Student: The target is a DUF7522 family protein from Haladaptataceae. Its sequence is MRERVNRLADELKTELGDDIHGVFYGDFVHADYSVSYLHEGVQESFTPAEIRTLVDVVVDEQIVPHDHDELTHLLGDLDFTIRSFENSTHFLVWNSMENEGVFVGTSSDPTCFTPTVAALHSLVLHD

The starting design is a 64-residue minibinder: MKEYYRFLFEFIKPESGLRYTKEFYLPKDDSNLTDKELGEKVLPAFLEGLKAFKELVKESEKKQ

A model of the two together, with the target as the first chain:
């Protein structure tokens, strides 16, 4: 998990530059997750404690649809949730059986969408 | 059992409490896509939702 997520973060840094804001992975339900990448601008704006609070609140809300998906038995698991805010886009892939996932935050620039989805799909598919 | 690439989009403006949710499904059997091609196929659906949400935000702001 760690090595593949670190490679994903490196790929996104190359493709997105300053538009990649953060990459987090692990068990967000039990707050047992790691930081693979955090943009310098985010580190300058927030303390480590503030970052964990933000991630805990934002990601926990984003997991809910993955755990309560009524269509799983017909269509398969929910692969991605993608939340769009004014200044950021949040991508989550989540495995509810293992309580494990990867969260990526980017700027709201639509050019971030395809590379981020592609990188996350590659990680899940080849896992 | 039939499986899909499944995406849930949420468009959120916390200051006004506005939210818009859109789902997108792509059947895996009809798809022979690379990772990049998958992202490119999904992007138009995301942009359509974003456009719809931006219109909702504009309407909300005109009523204030």
């Amino acid at each position: 998990m760690r090595e593949r997520v670190n490679r994903l973060a490196d790929e996104l840094k190359t493709e997105l530059g300053d538009d990649i804001h953060g990459v987090f992975y692990g068990d967000f339900v039990h707050a047992d997750y790691s930081v693979s990448y955090l943009h310098e601008g985010v580190q300058e704006s927030f303390t480590p404690a503030e970052i964990r609070t933000l991630v805990d609140v934002v990601v926990d809300e984003q997991i809910v649809p993955h755990d309560h998906d009524e269509l799983t038995h017909l269509l398969g698991d929910l692969d991605f949730t993608i939340r769009s805010f004014e200044n950021s886009t949040h991508f989550l892939v989540w495995n509810s059986m293992e309580n494990e996932g990867v969260f990526v935050g980017t700027s709201s620039d639509p050019t971030c969408f395809t590379p981020t989805v592609a990188a996350l799909h590659s990680l899940v598919l080849h896992d | 059992m039939k499986e899909y690439y499944r995406f849930l989009f949420e468009f959120i403006k916390p200051e006004s409490g506005l939210r818009y949710t859109k789902e997108f499904y792509l059947p895996k059997d009809d798809s022979n896509l690379t990772d990049k091609e998958l992202g490119e196929k999904v992007l138009p659906a995301f942009l359509e939702g974003l456009k719809a949400f931006k219109e909702l935000v504009k309407e909300s702001e005109k009523k204030q």

What site does it occupy?

Tutor: An exposed strand edge and the neighbouring helices. The binder's first strand pairs with the target's backbone from D79 to S84, its second strand reaches target L75, and its helix lies along the target helix bearing F113 and H121. All structures and binding outcomes here are computational estimates, not measurements.

Student: Is it true that the binder mutant Y5→W + D35→S binds more poorly than the starting design?

Tutor: No, it is predicted to bind more strongly, so both changes stay. On the first strand, Y5 meets only target H121, whereas the larger W5 also spreads over D79, F80, V124 and L125. In the helix, S35 keeps a hydrogen bond to target H121 and bonds to the backbone of S122. Broader burial probably helps, though either change could be responsible.

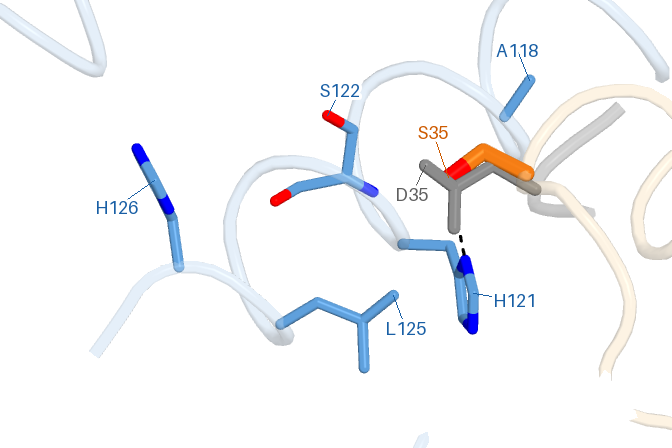
D35→S beside target A118, H121 and S122, with the old side chain gray, the new one orange and target residues blue. Dashes in these pictures mark polar contacts in a single prediction; the description keeps to bonds found in a majority of the models.

Student: Is binding preserved with F46→V + L47→F?

Tutor: No, predicted binding falls far below that of the best design so far. In the binder's helix, F46 rests against target I82, S84 and F113, while valine reaches only F113. Binder F47 gains contact with target P110, but V42 and L43 lose target F113. The smaller valine likely leaves this hydrophobic patch underfilled.

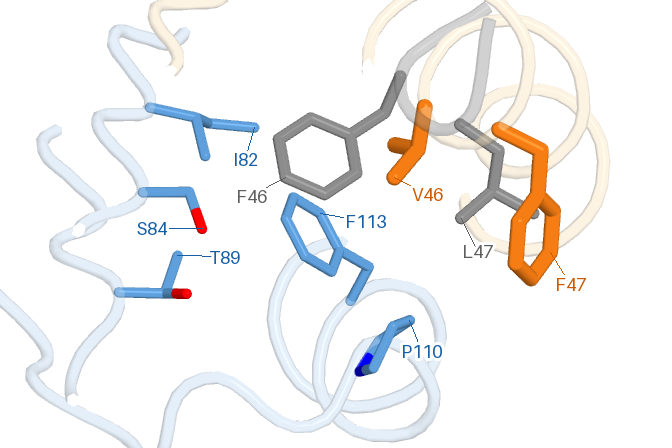
F46→V + L47→F near target I82, S84, P110 and F113.

Student: Would W5→H + E15→F make the binder better?

Tutor: Probably not; it is predicted to be worse. Histidine hydrogen-bonds to target D79 but gives up the tryptophan's broad packing. The loop change removes a negative charge near target E86, yet F15 finds no lasting partner. Lost packing seems to outweigh any relief from repulsion.

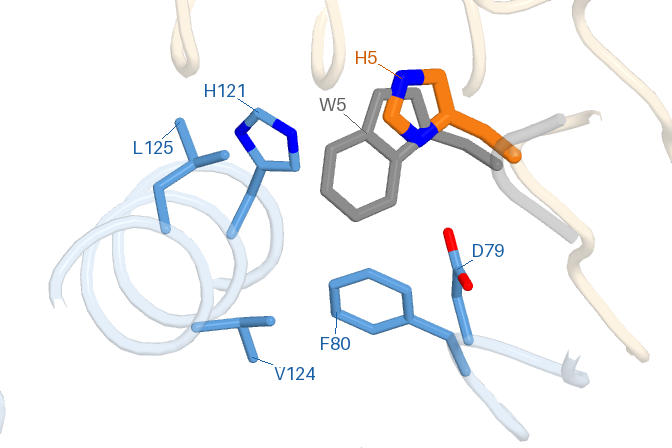
W5→H among target D79, F80, H121, V124 and L125.

Student: Does F7→I + E23→G raise, lower or preserve binding?

Tutor: It lowers predicted binding sharply. On the first strand, F7 touches target F80 and V117; isoleucine keeps only F80, and binder W5 slips off that same ring. Position 23 has no steady target contact either way, but a flexible glycine could destabilize the binder's second strand.

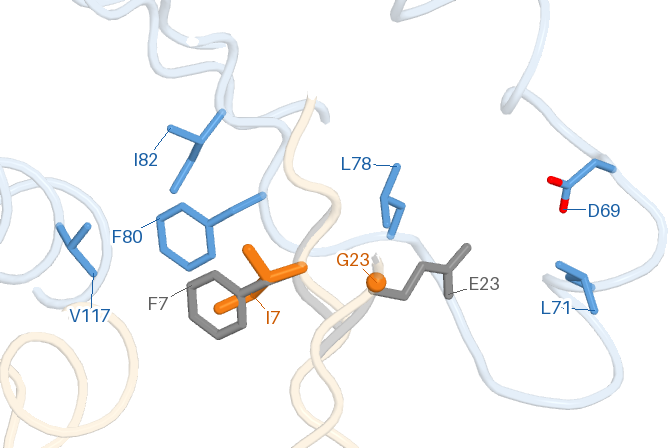
F7→I + E23→G with target L78, F80, I82 and V117.

Student: Should Y4→F + E10→D count as a downgrade?

Tutor: Yes, a large predicted downgrade, and the mutant cannot be placed reliably on the target. Beforehand, binder Y4 only grazes target D79, while E10 pairs with the backbone of target I82 and S84 and forms a salt bridge with R83. The shorter aspartate may reach R83 poorly, but the lost tyrosine hydroxyl could also matter.

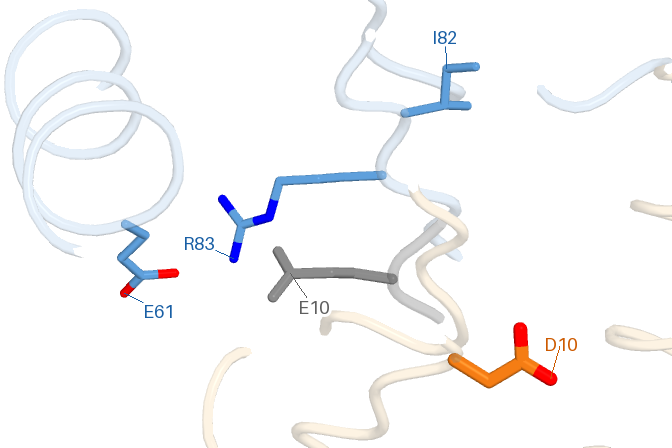
E10→D laid onto the earlier design's pose, near target E61, I82 and R83.

Student: Would the binder bind better or worse after P14→F + Y25→M?

Tutor: Much worse, by prediction, with no trustworthy bound arrangement. Loop residue P14 normally sits against target F85, and second-strand Y25 against target L75. Losing proline's rigidity or tyrosine's flat ring might unsettle those contacts.

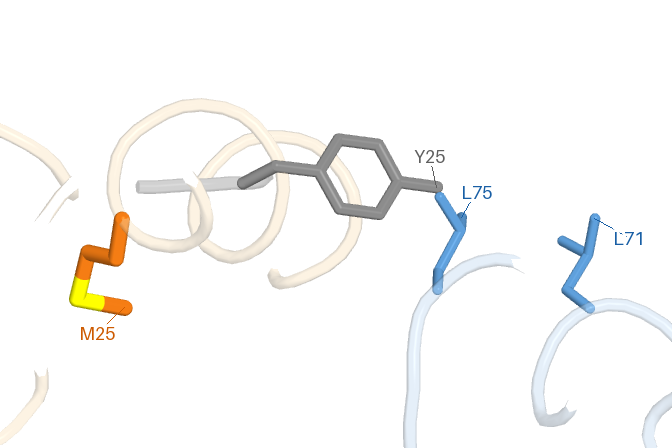
Y25→M overlaid on the earlier design's pose, beside target L71 and L75.

Student: Does K2→A + L43→P bind more poorly than the best design so far?

Tutor: Yes, it is expected to bind far more poorly. Position 2, near the binder's tip, just brushes target L75 in both versions. L43 leans on target F113, which proline scarcely reaches. Proline also lacks the backbone hydrogen-bond donor a helix uses, so it may distort this one.

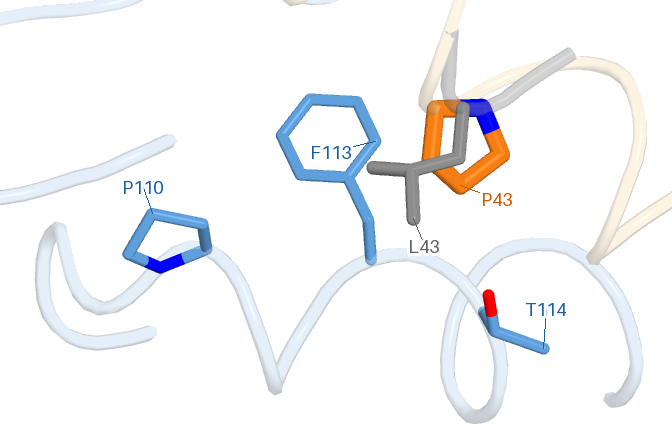
L43→P near target P110, F113 and T114.

Student: Does binding survive K2→Y + R19→L?

Tutor: Yes, predicted binding is essentially preserved, though neither change is adopted. Neither new side chain holds a target contact. On the second strand, losing R19 removes a salt bridge with target E61 but also a positive charge near target R83, so the effects may cancel.

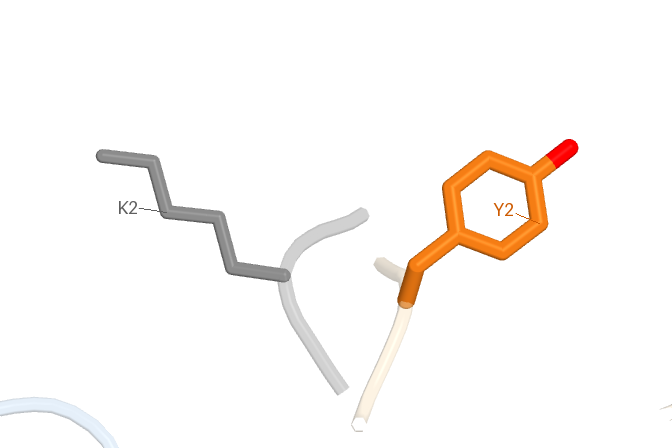
K2→Y with the old binder laid onto the new pose and no target residue close enough to draw.

Student: Would S35→N + F46→M be an improvement?

Tutor: Probably not; the prediction is far worse. Both changes lie in the helix. N35 still hydrogen-bonds to target H121 but loses the packing there and the bond to the S122 backbone. M46, like valine earlier, keeps target F113 without I82 or S84, again suggesting that the aromatic ring fits best.

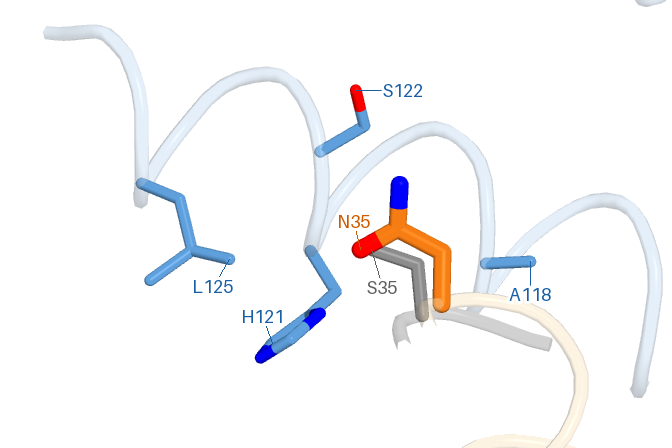
S35→N beside target A118, H121, S122 and L125.

Student: What does E15→I + G39→F do to binding?

Tutor: It lowers predicted binding. In the loop, I15 makes no stable contact. In the helix, F39 reaches target F80, V117 and H121, where glycine hardly touches the target. However, binder W5 loses target V124, and S35 loses its packing on target H121 and its bond to the S122 backbone. The added bulk may displace its neighbours.

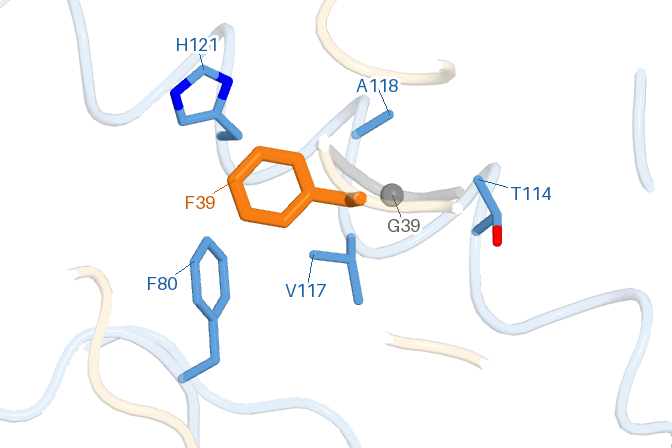
G39→F facing target F80, V117 and H121.

Student: Is W5→H + E15→R a downgrade?

Tutor: Yes, a predicted downgrade. Arginine could in principle attract target E86, but no steady contact forms. H5 only skims target D79 and H121. Both mutants carrying this histidine fare worse, which suggests the tryptophan matters, although both also replace E15.

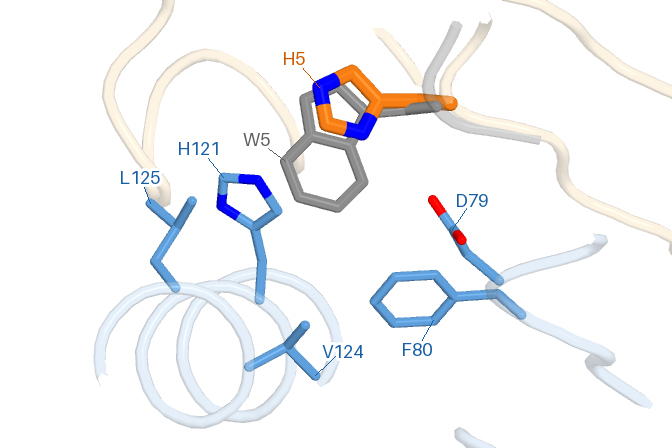
W5→H with target D79, F80, H121, V124 and L125.

Student: Better or worse after Y4→T + F9→R?

Tutor: Far worse, as modelled, and the binder's placement becomes uncertain. Both changes are on the first strand, where Y4 makes little contact but F9 lies against target I82 and F113. Burying a charge on that greasy surface is probably costly.

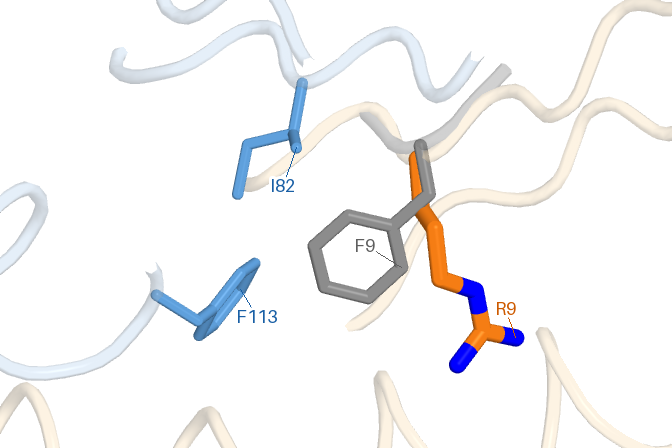
F9→R near target I82 and F113.

Student: Is R6→K + L33→M weaker than the best design so far?

Tutor: No, computed binding is comparable, and the design stays as it is. Lysine gives up the arginine's contacts with target D69, L75 and G76, but retains L78 and the backbone bonds to D79 and F80. Those retained contacts may be the important ones. Loop position 33 stays clear of the target.

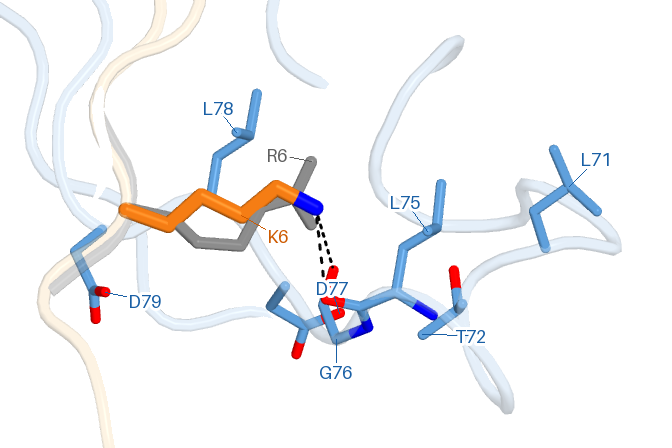
R6→K near target L75, G76, L78 and D79.

Student: Is binding maintained with L8→S + L38→V?

Tutor: Yes, it is predicted to be about the same, so neither change is kept. Serine loses target L78 but hydrogen-bonds to H66 and maintains the strand pairing with F80 and I82. In the helix, valine touches target H121 as leucine does. Smaller side chains appear tolerable at both positions.

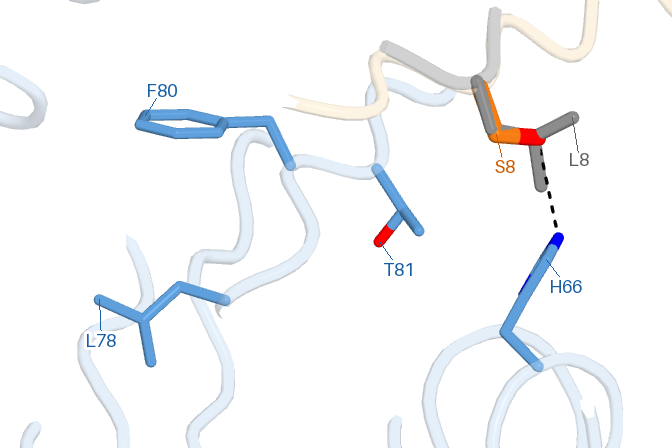
L8→S among target H66, L78, F80 and T81.

Student: Would E3→P + Y25→F make the binder better?

Tutor: Probably, yes; predicted binding improves, and both changes carry forward. Loop position 3 has no steady target contact before or after, and F25 meets target L75 as tyrosine does. The gains appear nearby: binder K2 touches target G76 and forms a salt bridge with D79, while binder Y4 hydrogen-bonds to the backbone of target L75. Proline may steady this end of the chain, but its effect cannot be separated from phenylalanine's.

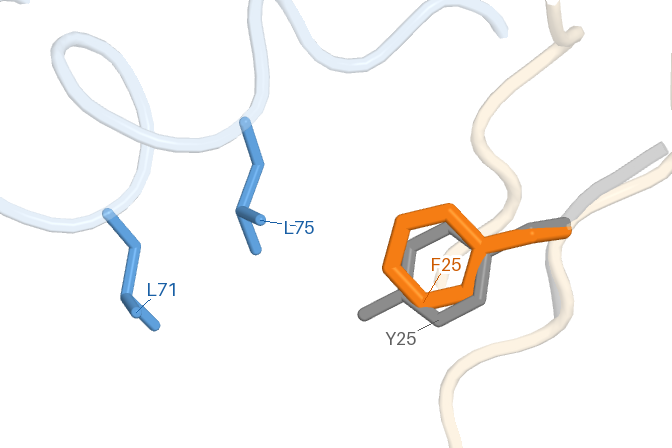
Y25→F beside target L71 and L75.

Student: Does K2→S + V42→A raise, lower or preserve binding?

Tutor: It preserves predicted binding, without replacing the best design so far. Serine loses the salt bridge with target D79, while alanine in the helix still touches target F113. Binder F7, F9 and L38 gain contacts with target V117, F113 and F80, respectively, which may compensate.

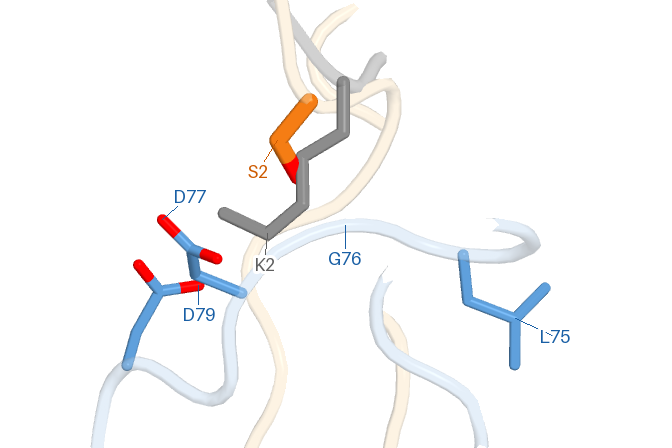
K2→S near target L75, G76, D77 and D79.

Student: Should R6→T + F11→D be considered a downgrade?

Tutor: Yes, a severe one in the prediction, leaving no dependable pose. On the first strand, R6 lies along target L75 and L78, and F11 covers target S84. Threonine lacks the reach of arginine or lysine, and aspartate replaces a ring with a charge. Either might undermine the strand pairing.

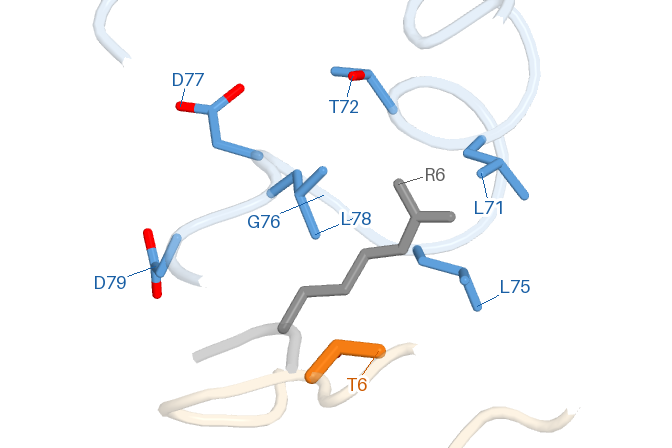
R6→T laid onto the earlier design's pose, near target L75, G76, L78 and D79.

Student: Which design comes out best overall?

Tutor: The one carrying E3→P + Y5→W + Y25→F + D35→S. It is predicted to bind far better than the start, with a confidently modelled interface. Its sequence is MKPYWRFLFEFIKPESGLRYTKEFFLPKDDSNLTSKELGEKVLPAFLEGLKAFKELVKESEKKQ

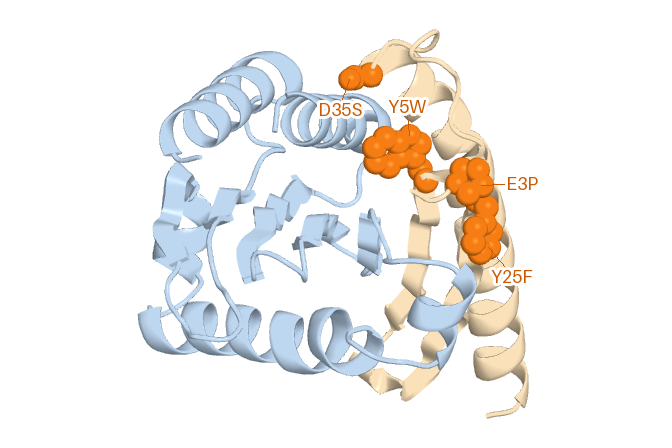
The whole final complex, with the target pale blue, the binder pale orange and side chains that differ from the start as orange spheres.

Student: So what does this target want from a binder?

Tutor: The predictions favor a strand whose positions 6, 8, 10 and 12 pair with the target's backbone from D79 to S84. Along it they favor a long, positive side chain at 6, glutamate at 10 facing target R83, and aromatic rings at 5, 7, 9 and 11, with tryptophan at 5 spanning target D79, H121 and L125.

In the binder's helix, they favor a small hydrogen-bonding serine at 35, little bulk at 39, and hydrophobic L43 and F46 against target F113. Elsewhere, the preferred design has prolines at 3 and 14 and phenylalanine at 25 against target L75. Because the changes come in pairs, these individual preferences are inferences.

Binder positions 2, 8, 19, 33, 38 and 42 tolerate at least one substitution. The predictions disfavor shrinking or charging the interface aromatics, putting proline in the helix or glycine in the second strand, and adding bulk that costs neighbouring residues their contacts.